The binder covered a largely helical surface on a nuclear transport factor 2 family protein from Devosia sp. Alanines, a valine and a leucine made a nonpolar patch there, interspersed with acidic side chains. The binder was a nanobody, and both chains were numbered sequentially, without an antibody numbering scheme. All structures and binding effects were predicted by computer, not measured.

Target sequence: MSAPLNEEAGIAAVLEGERARLRAFCSGDVALLDQLLSDELTYTHSNGMTEGKAPFLERLAAGGVRFANGKVSEASVRLLGDVAIYNGRFSLTVIAAGREAHLDSRQLSVWQRNLDGQWQQIATASSRIPPEPS

Starting nanobody: QVQLVESGGGLVQAGGSLRLSCAASGFTSSPTFMAWYRQAPGKEREWVAAIFLASGSEKYADSVKGRFTISRDNAKNTVYLQMNSLKPEDTAVYYCYVSAGRGYWGQGTQVTVSA

In silico complex, binder last:
């Protein structure tokens, strides 16, 4: 029993997944992230640190750094069957130790449709876009 | 079938204590973490506390740090939330969440803290 692959629906699901992931990152919603992220996730942060899903969720739940004003732009998705390649840009405010900083990054991520038909992120990496000189 | 059953909610005066429990059964995958969330009327559900099974680490939202303690019974897949020094702003429905291959939610238990 298989339904025809709907390319438009898959693209929309991955685009919404990236928006939802950024919202969850900003709200600290560990359960939403748990559902969006694969147990096989490799997460490379903009500072070069790489970790799996469980250490990432544990660190986010610790609450020492907060994030706000997350936005996604310049997004594109290419489907390769049950795998999708996402390219995009995200920005957010990082709040730590009473200070604010702006993070602006380009992101490449890979999503896969699981056995339940849900798309989950299986790999991501991002690279910071340097701020303009002032 | 997976079942999460919360209990221990109720009405309590500010400064009081309650102990919530969440009995989890029916999993085919080992849990990765167990957590408590809460939702006050008209507000979004918010994370309260989590226990991560691989590391044994306990994590808390800033609003409950020092007042609430999460714990678990390893033999029974049961997670607890000891809530001390309760405040009216802690009034909410408290939900258990278990990550075990996928995410599962309990039905919720009401906690009401009167001034």
């Amino acid at each position: 029993m298989s339904a025809p692959l709907n390319e438009e629906a898959g693209i929309a699901a991955v685009l919404e997944g990236e928006r939802a992931r950024l919202r969850a990152f900003c709200s600290g919603d560990v359960a939403l992230l748990d559902q969006l992220l694969s147990d096989e996730l490799t997460y490379t942060h903009s500072n070069g640190m790489t970790e799996g899903k469980a250490p990432f969720l544990e660190r986010l739940a610790a609450g020492g750094v907060r994030f706000a004003n997350g936005k996604v732009s310049e997004a594109s998705v290419r489907l390769l069957g049950d795998v999708a390649i996402y390219n995009g840009r995200f920005s957010l405010t990082v709040i730590a130790a009473g200070r604010e900083a702006h993070l602006d990054s380009r992101q490449l991520s890979v999503w896969q449709r699981n056995l339940d038909g849900q798309w989950q992120q299986i790999a991501t990496a991002s690279s910071r876009i340097p701020p303009e000189p002032s | 079938q997976v079942q999460l059953v919360e209990s221990g909610g109720g009405l309590v005066q500010a400064g009081g204590s309650l102990r919530l429990s969440c009995a989890a059964s029916g999993f085919t995958s080992s849990p990765t973490f167990m957590a408590w969330y809460r939702q006050a009327p008209g507000k979004e559900r918010e994370w309260v506390a989590a226990i991560f099974l691989a590391s044994g680490s306990e994590k808390y939202a800033d609003s409950v740090k020092g007042r609430f303690t999460i714990s678990r019974d390893n033999a029974k897949n049961t997670v607890y939330l000891q809530m001390n020094s309760l405040k009216p702003e802690d009034t909410a429905v408290y939900y258990c969440y278990v990550s075990a291959g996928r995410g599962y939610w309990g039905q919720g238990t009401q906690v009401t803290v009167s001034a």

At the outset, nanobody F33 in CDR1 lay against target V30 and D34. From CDR3, Y97 and S99 hydrogen-bonded to target D34, and Y97 joined framework Y37 and W105 around target A31. In CDR2, F52 rested on target L57, E58 and A61, S55 and S57 hydrogen-bonded to target E58, and K59 leaned on target A61 and A62. Each step below was made on the template, meaning the best design up to that point.

In step 1, the S57Y/Y97F variant showed greatly reduced predicted binding. Phenylalanine kept the ring of Y97 but lacked the hydroxyl that had bonded to target D34, while tyrosine put a bulky ring where serine had met target E58. The variant could not be placed reliably on the target, so either explanation remained an inference.

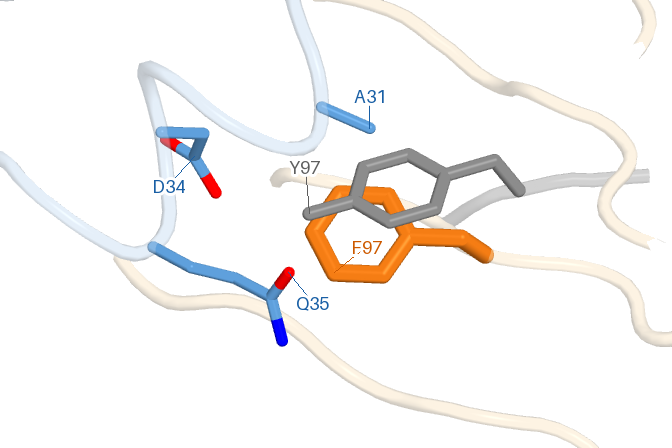
Y97F beside target A31, D34 and Q35, with the old side chain in gray, the new one in orange and target residues in blue. Throughout, dashed lines are the polar contacts of just the one model drawn; a bond that most other predictions lack is treated as absent in the text.

Step 2 set K59Y/Y97W against the template, and the predicted advantage went to the template. No dependable pose showed how Y59 met target A61 and A62. Tryptophan at 97 may have been too large for the site by target A31, and unable to reproduce the tyrosine's bond to target D34.

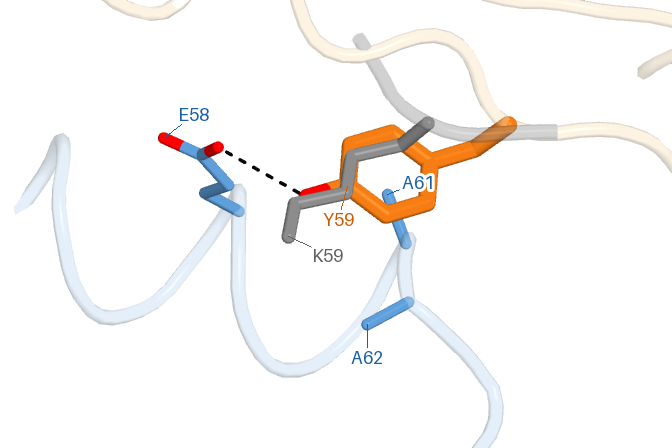
K59Y with target E58, A61 and A62.

Once S99R and G101K were made in step 3, the modelled interaction was undermined. S99 had bonded to target D34 and G101 had grazed target D39, so positive charges might have seemed suitable. The new contacts were uncertain, but charge attraction apparently did not make up for putting long side chains where very small residues had been.

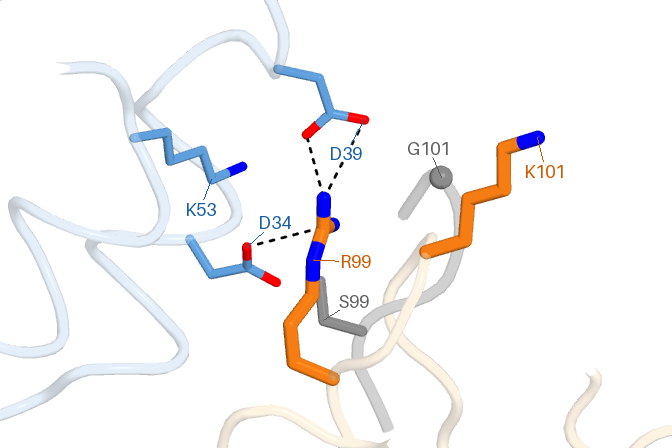
S99R and G101K with target D34, D39 and K53.

The predicted effect of F33W with G103M, in step 4, was much weaker binding. Tryptophan enlarged the ring lying on target V30 and D34, and methionine filled out a CDR3 glycine that had only brushed that aspartate. Crowding was plausible, although there was no trustworthy pose to confirm it.

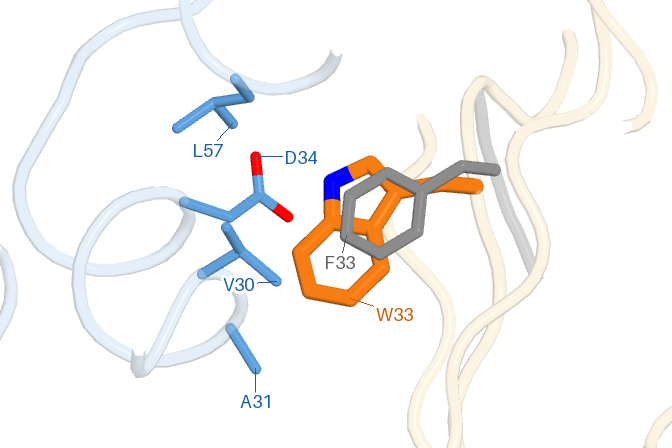
F33W with target V30, A31, D34 and L57.

The F33K/S55G variant of step 5 showed sharply reduced binding in the prediction, and its placement was uncertain. Lysine offered a charge to target D34 but gave up the flat face that had covered target V30. Glycine also removed the hydroxyl bonded to target E58, so both parts of the interface may have suffered.

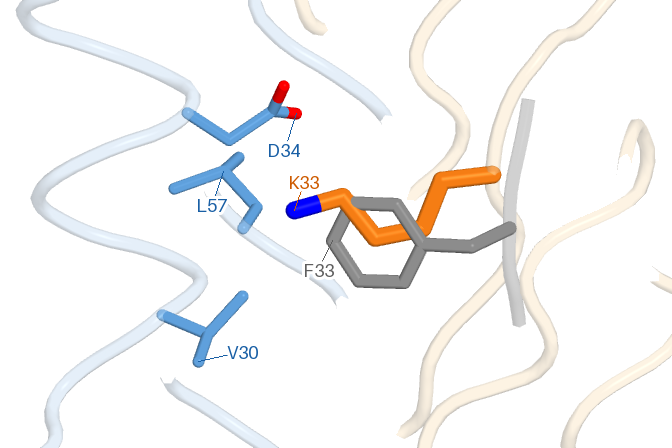
F33K with target V30, D34 and L57.

In step 6, F33R/S55L against the template gave a large computed advantage to the template. Arginine replaced the ring on target V30, and leucine could not hydrogen-bond to target E58 as serine had. Again no clear pose emerged. The results suggested that phenylalanine suited position 33, though it had never been changed alone.

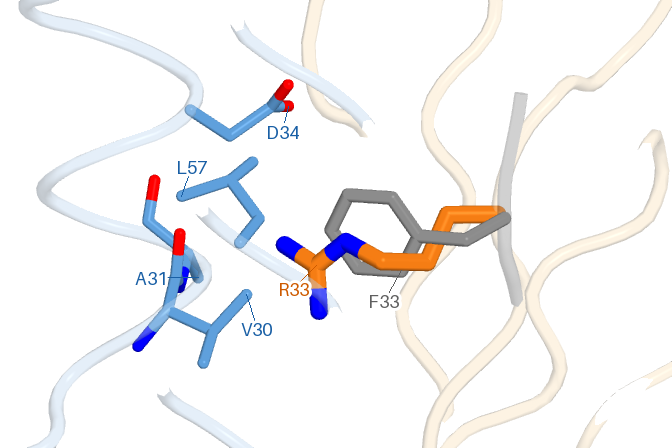
F33R laid onto the template's pose, with target V30, A31, D34 and L57.

With Y97F and S99T made in step 7, the predicted interaction was severely undermined. Both substitutions looked conservative, but both altered hydrogen-bond partners of target D34. Phenylalanine removed a hydroxyl, and threonine's extra methyl may have turned another away from the carboxylate. The geometry was too uncertain to check this.

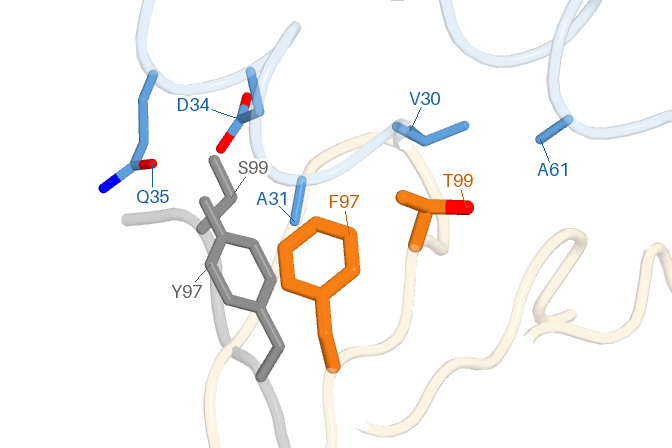
Y97F and S99T with target V30, A31, D34, Q35 and A61.

The expected effect of F52H with S55L, in step 8, was much weaker binding. Histidine offered a smaller, more polar ring to target L57 and A61, and leucine again removed a donor to target E58. With no reliable pose, poorer packing and lost hydrogen bonding both remained candidate causes.

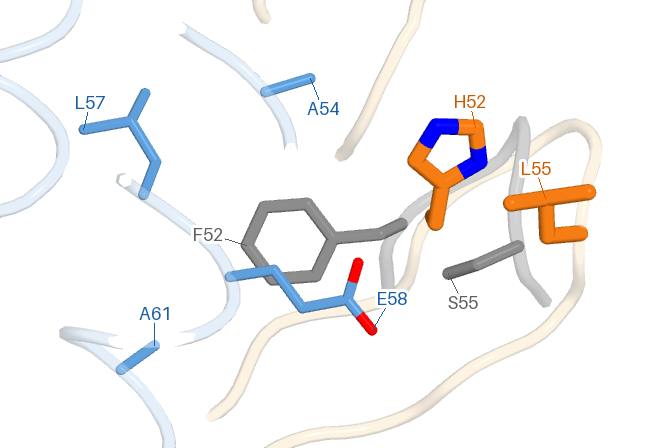
F52H and S55L laid onto the template's pose, with target A54, L57, E58 and A61.

In step 9, the F52V/G103D variant showed far lower computed binding. Its contacts could not be assigned, but valine was probably too short to span target L57, E58 and A61 as phenylalanine had. Aspartate at 103 may also have been repelled by nearby target D34.

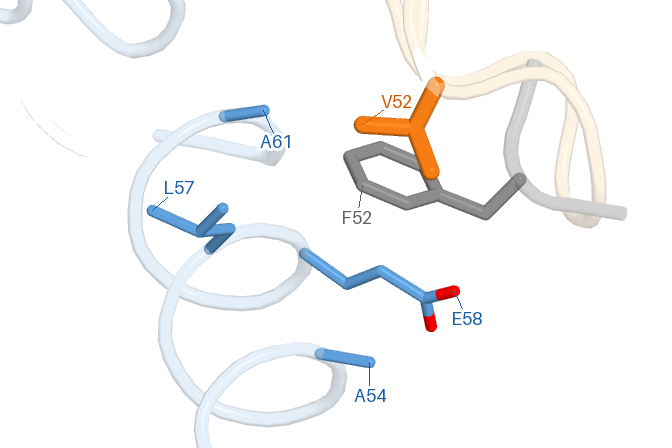
F52V with target A54, L57, E58 and A61.

Step 10 compared S57R/G103Y with the template, and the prediction favored the template. Arginine could in principle have paired with target E58 in place of the serine's hydrogen bond, but no credible pose supported that. Tyrosine meanwhile added bulk near target D34. The starting design remained the template.

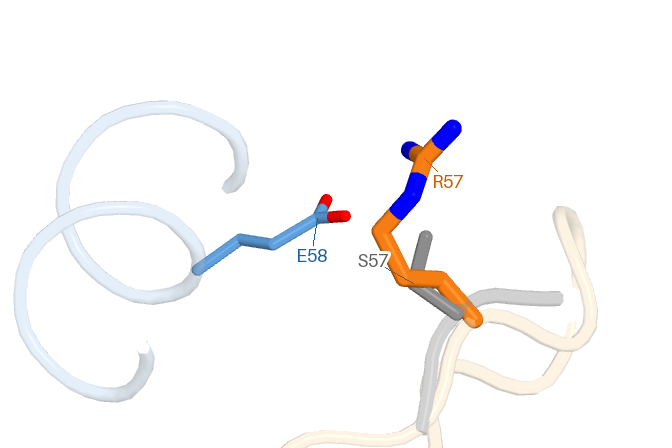
S57R laid onto the template's pose, with target E58.

Once S29E and K59Y were made in step 11, the modelled interaction was strengthened. Y59 kept the lysine's contacts with target A61 and A62, and also lay against target E58 and hydrogen-bonded to it. Nanobody F33 gained contact with target L57. In CDR1, S29 had made no steady contact, and E29 sat near the like charge of target D39, which offered no obvious benefit. Tyrosine was thus the likelier contributor, hinting that Y97W had been the liability in step 2, although neither step isolated it. Both substitutions entered the template.

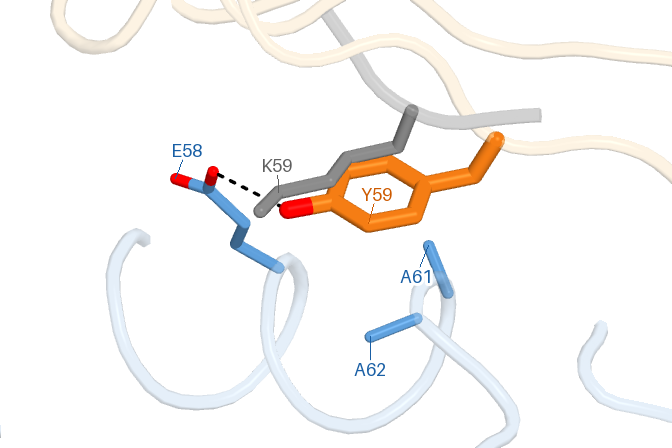
K59Y beside target E58, A61 and A62.

The predicted effect of Y59F with S99G, in step 12, was weaker binding. F59 still lay on target E58, A61 and A62 but made no hydrogen bond, and G99 only skimmed target D34, to which serine had bonded. Because the ring's packing survived, the result pointed to the value of hydroxyls facing these carboxylates, without showing which mattered more.

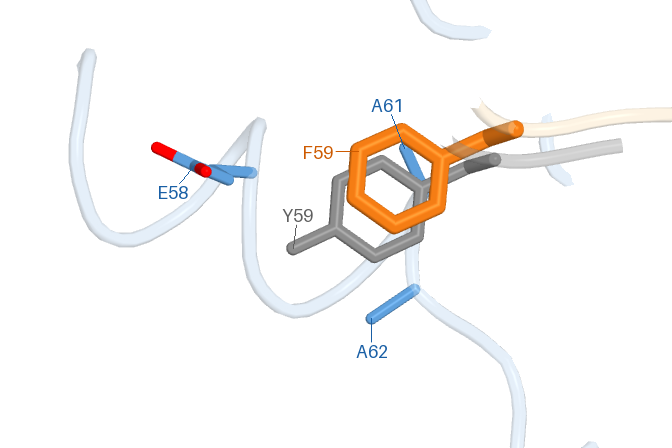
Y59F with target E58, A61 and A62.

The T32D/F52Q variant of step 13 showed greatly reduced binding in the model and had no well-defined pose. Aspartate put a charge at a CDR1 position that had lightly touched target A54. Glutamine replaced the ring over target L57 and A61 with a flexible polar chain. Both were plausibly poor partners for nonpolar surface.

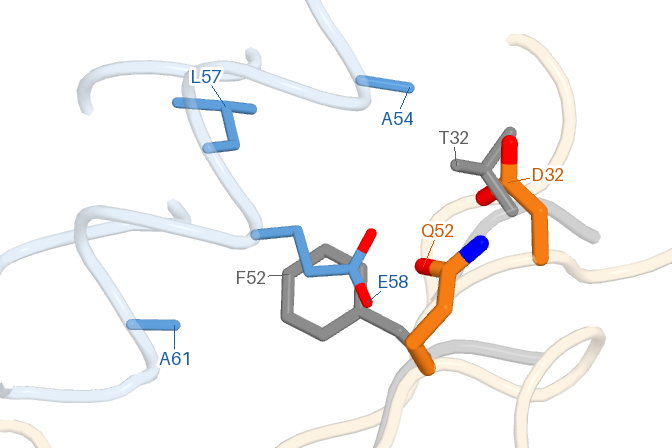
F52Q and T32D with target A54, L57, E58 and A61.

In step 14, Y59I/S99K against the template left the template far ahead in predicted binding. Isoleucine lacked the ring and hydroxyl that had engaged target E58, and lysine was probably too long to stand in for serine at target D34. Where the new side chains settled was unclear.

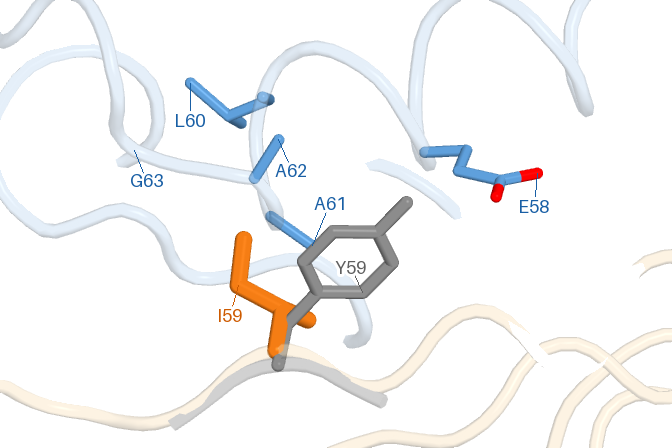
Y59I laid onto the template's pose, with target E58, L60, A61, A62 and G63.

When T32I and S55T were made in step 15, the computed interaction was strengthened. I32 packed against target A54, which threonine had hardly reached. T55 kept the hydrogen bond to target E58 and added packing against it. Each seemed to add nonpolar contact without sacrificing an existing interaction, and they were carried forward together.

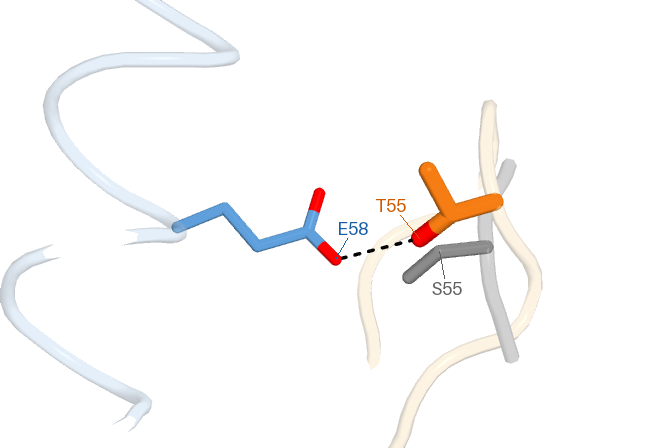
S55T with target E58.

The expected effect of S99E with G103A, in step 16, was much weaker binding. Glutamate replaced a hydrogen-bond donor to target D34 with a like charge, and alanine added a methyl near the same aspartate. Repulsion or a disturbed CDR3 loop could have been responsible, but the variant's placement was too doubtful to tell.

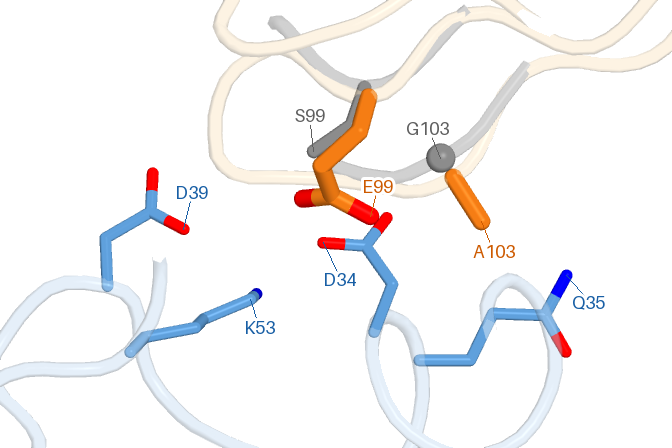
S99E and G103A laid onto the template's pose, with target D34, Q35, D39 and K53.

In step 17, the L53I/E58P variant showed improved predicted binding. This E58 was the nanobody's own, in CDR2. Neither position touched the target steadily before or after, and nanobody S57 lost its hydrogen bond to target E58, so the contacts did not explain the gain. Proline and isoleucine may have restricted the loop's shape. Both substitutions were kept.

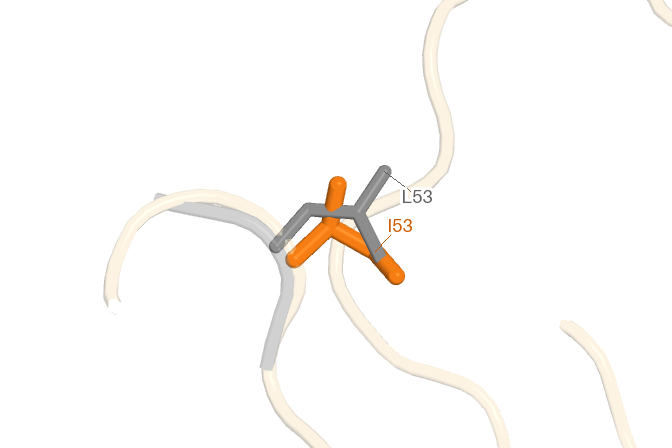
L53I, with no target residue close enough to be drawn.

The best design overall carried S29E, T32I, L53I, S55T, E58P and K59Y. It was predicted to bind far better than the starting nanobody, with moderate confidence in the modelled interface.

Final nanobody: QVQLVESGGGLVQAGGSLRLSCAASGFTESPIFMAWYRQAPGKEREWVAAIFIATGSPYYADSVKGRFTISRDNAKNTVYLQMNSLKPEDTAVYYCYVSAGRGYWGQGTQVTVSA

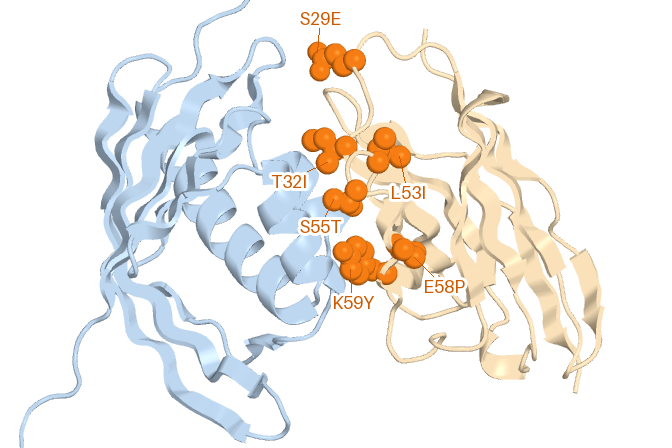
The whole final complex, with the target in pale blue, the nanobody in pale orange and side chains that differ from the start as orange spheres.

Taken together, the predictions favored a binder that met this target's carboxylates with hydroxyls and its nonpolar patches with rings. Nanobody Y97 and S99 supplied the hydroxyls for target D34, as T55 and Y59 did for target E58. Phenylalanines at binder positions 33 and 52 covered target V30, L57 and A61, framework Y37 and W105 lay against target A31, and nonpolar I32 extended the contact to target K53 and A54. Nanobody I53 and P58 were favored as a pair despite making no steady contact.

The predictions disfavored variants that removed those hydroxyls, replaced either phenylalanine or Y97, put a long charged side chain at binder position 99, or enlarged binder S57 or G103. No variant that added a positive charge came out ahead, despite the acidic surface. Because substitutions always came in pairs, these preferences were inferences, but at the interface they pointed toward keeping the existing rings and hydroxyls and adding packing around them.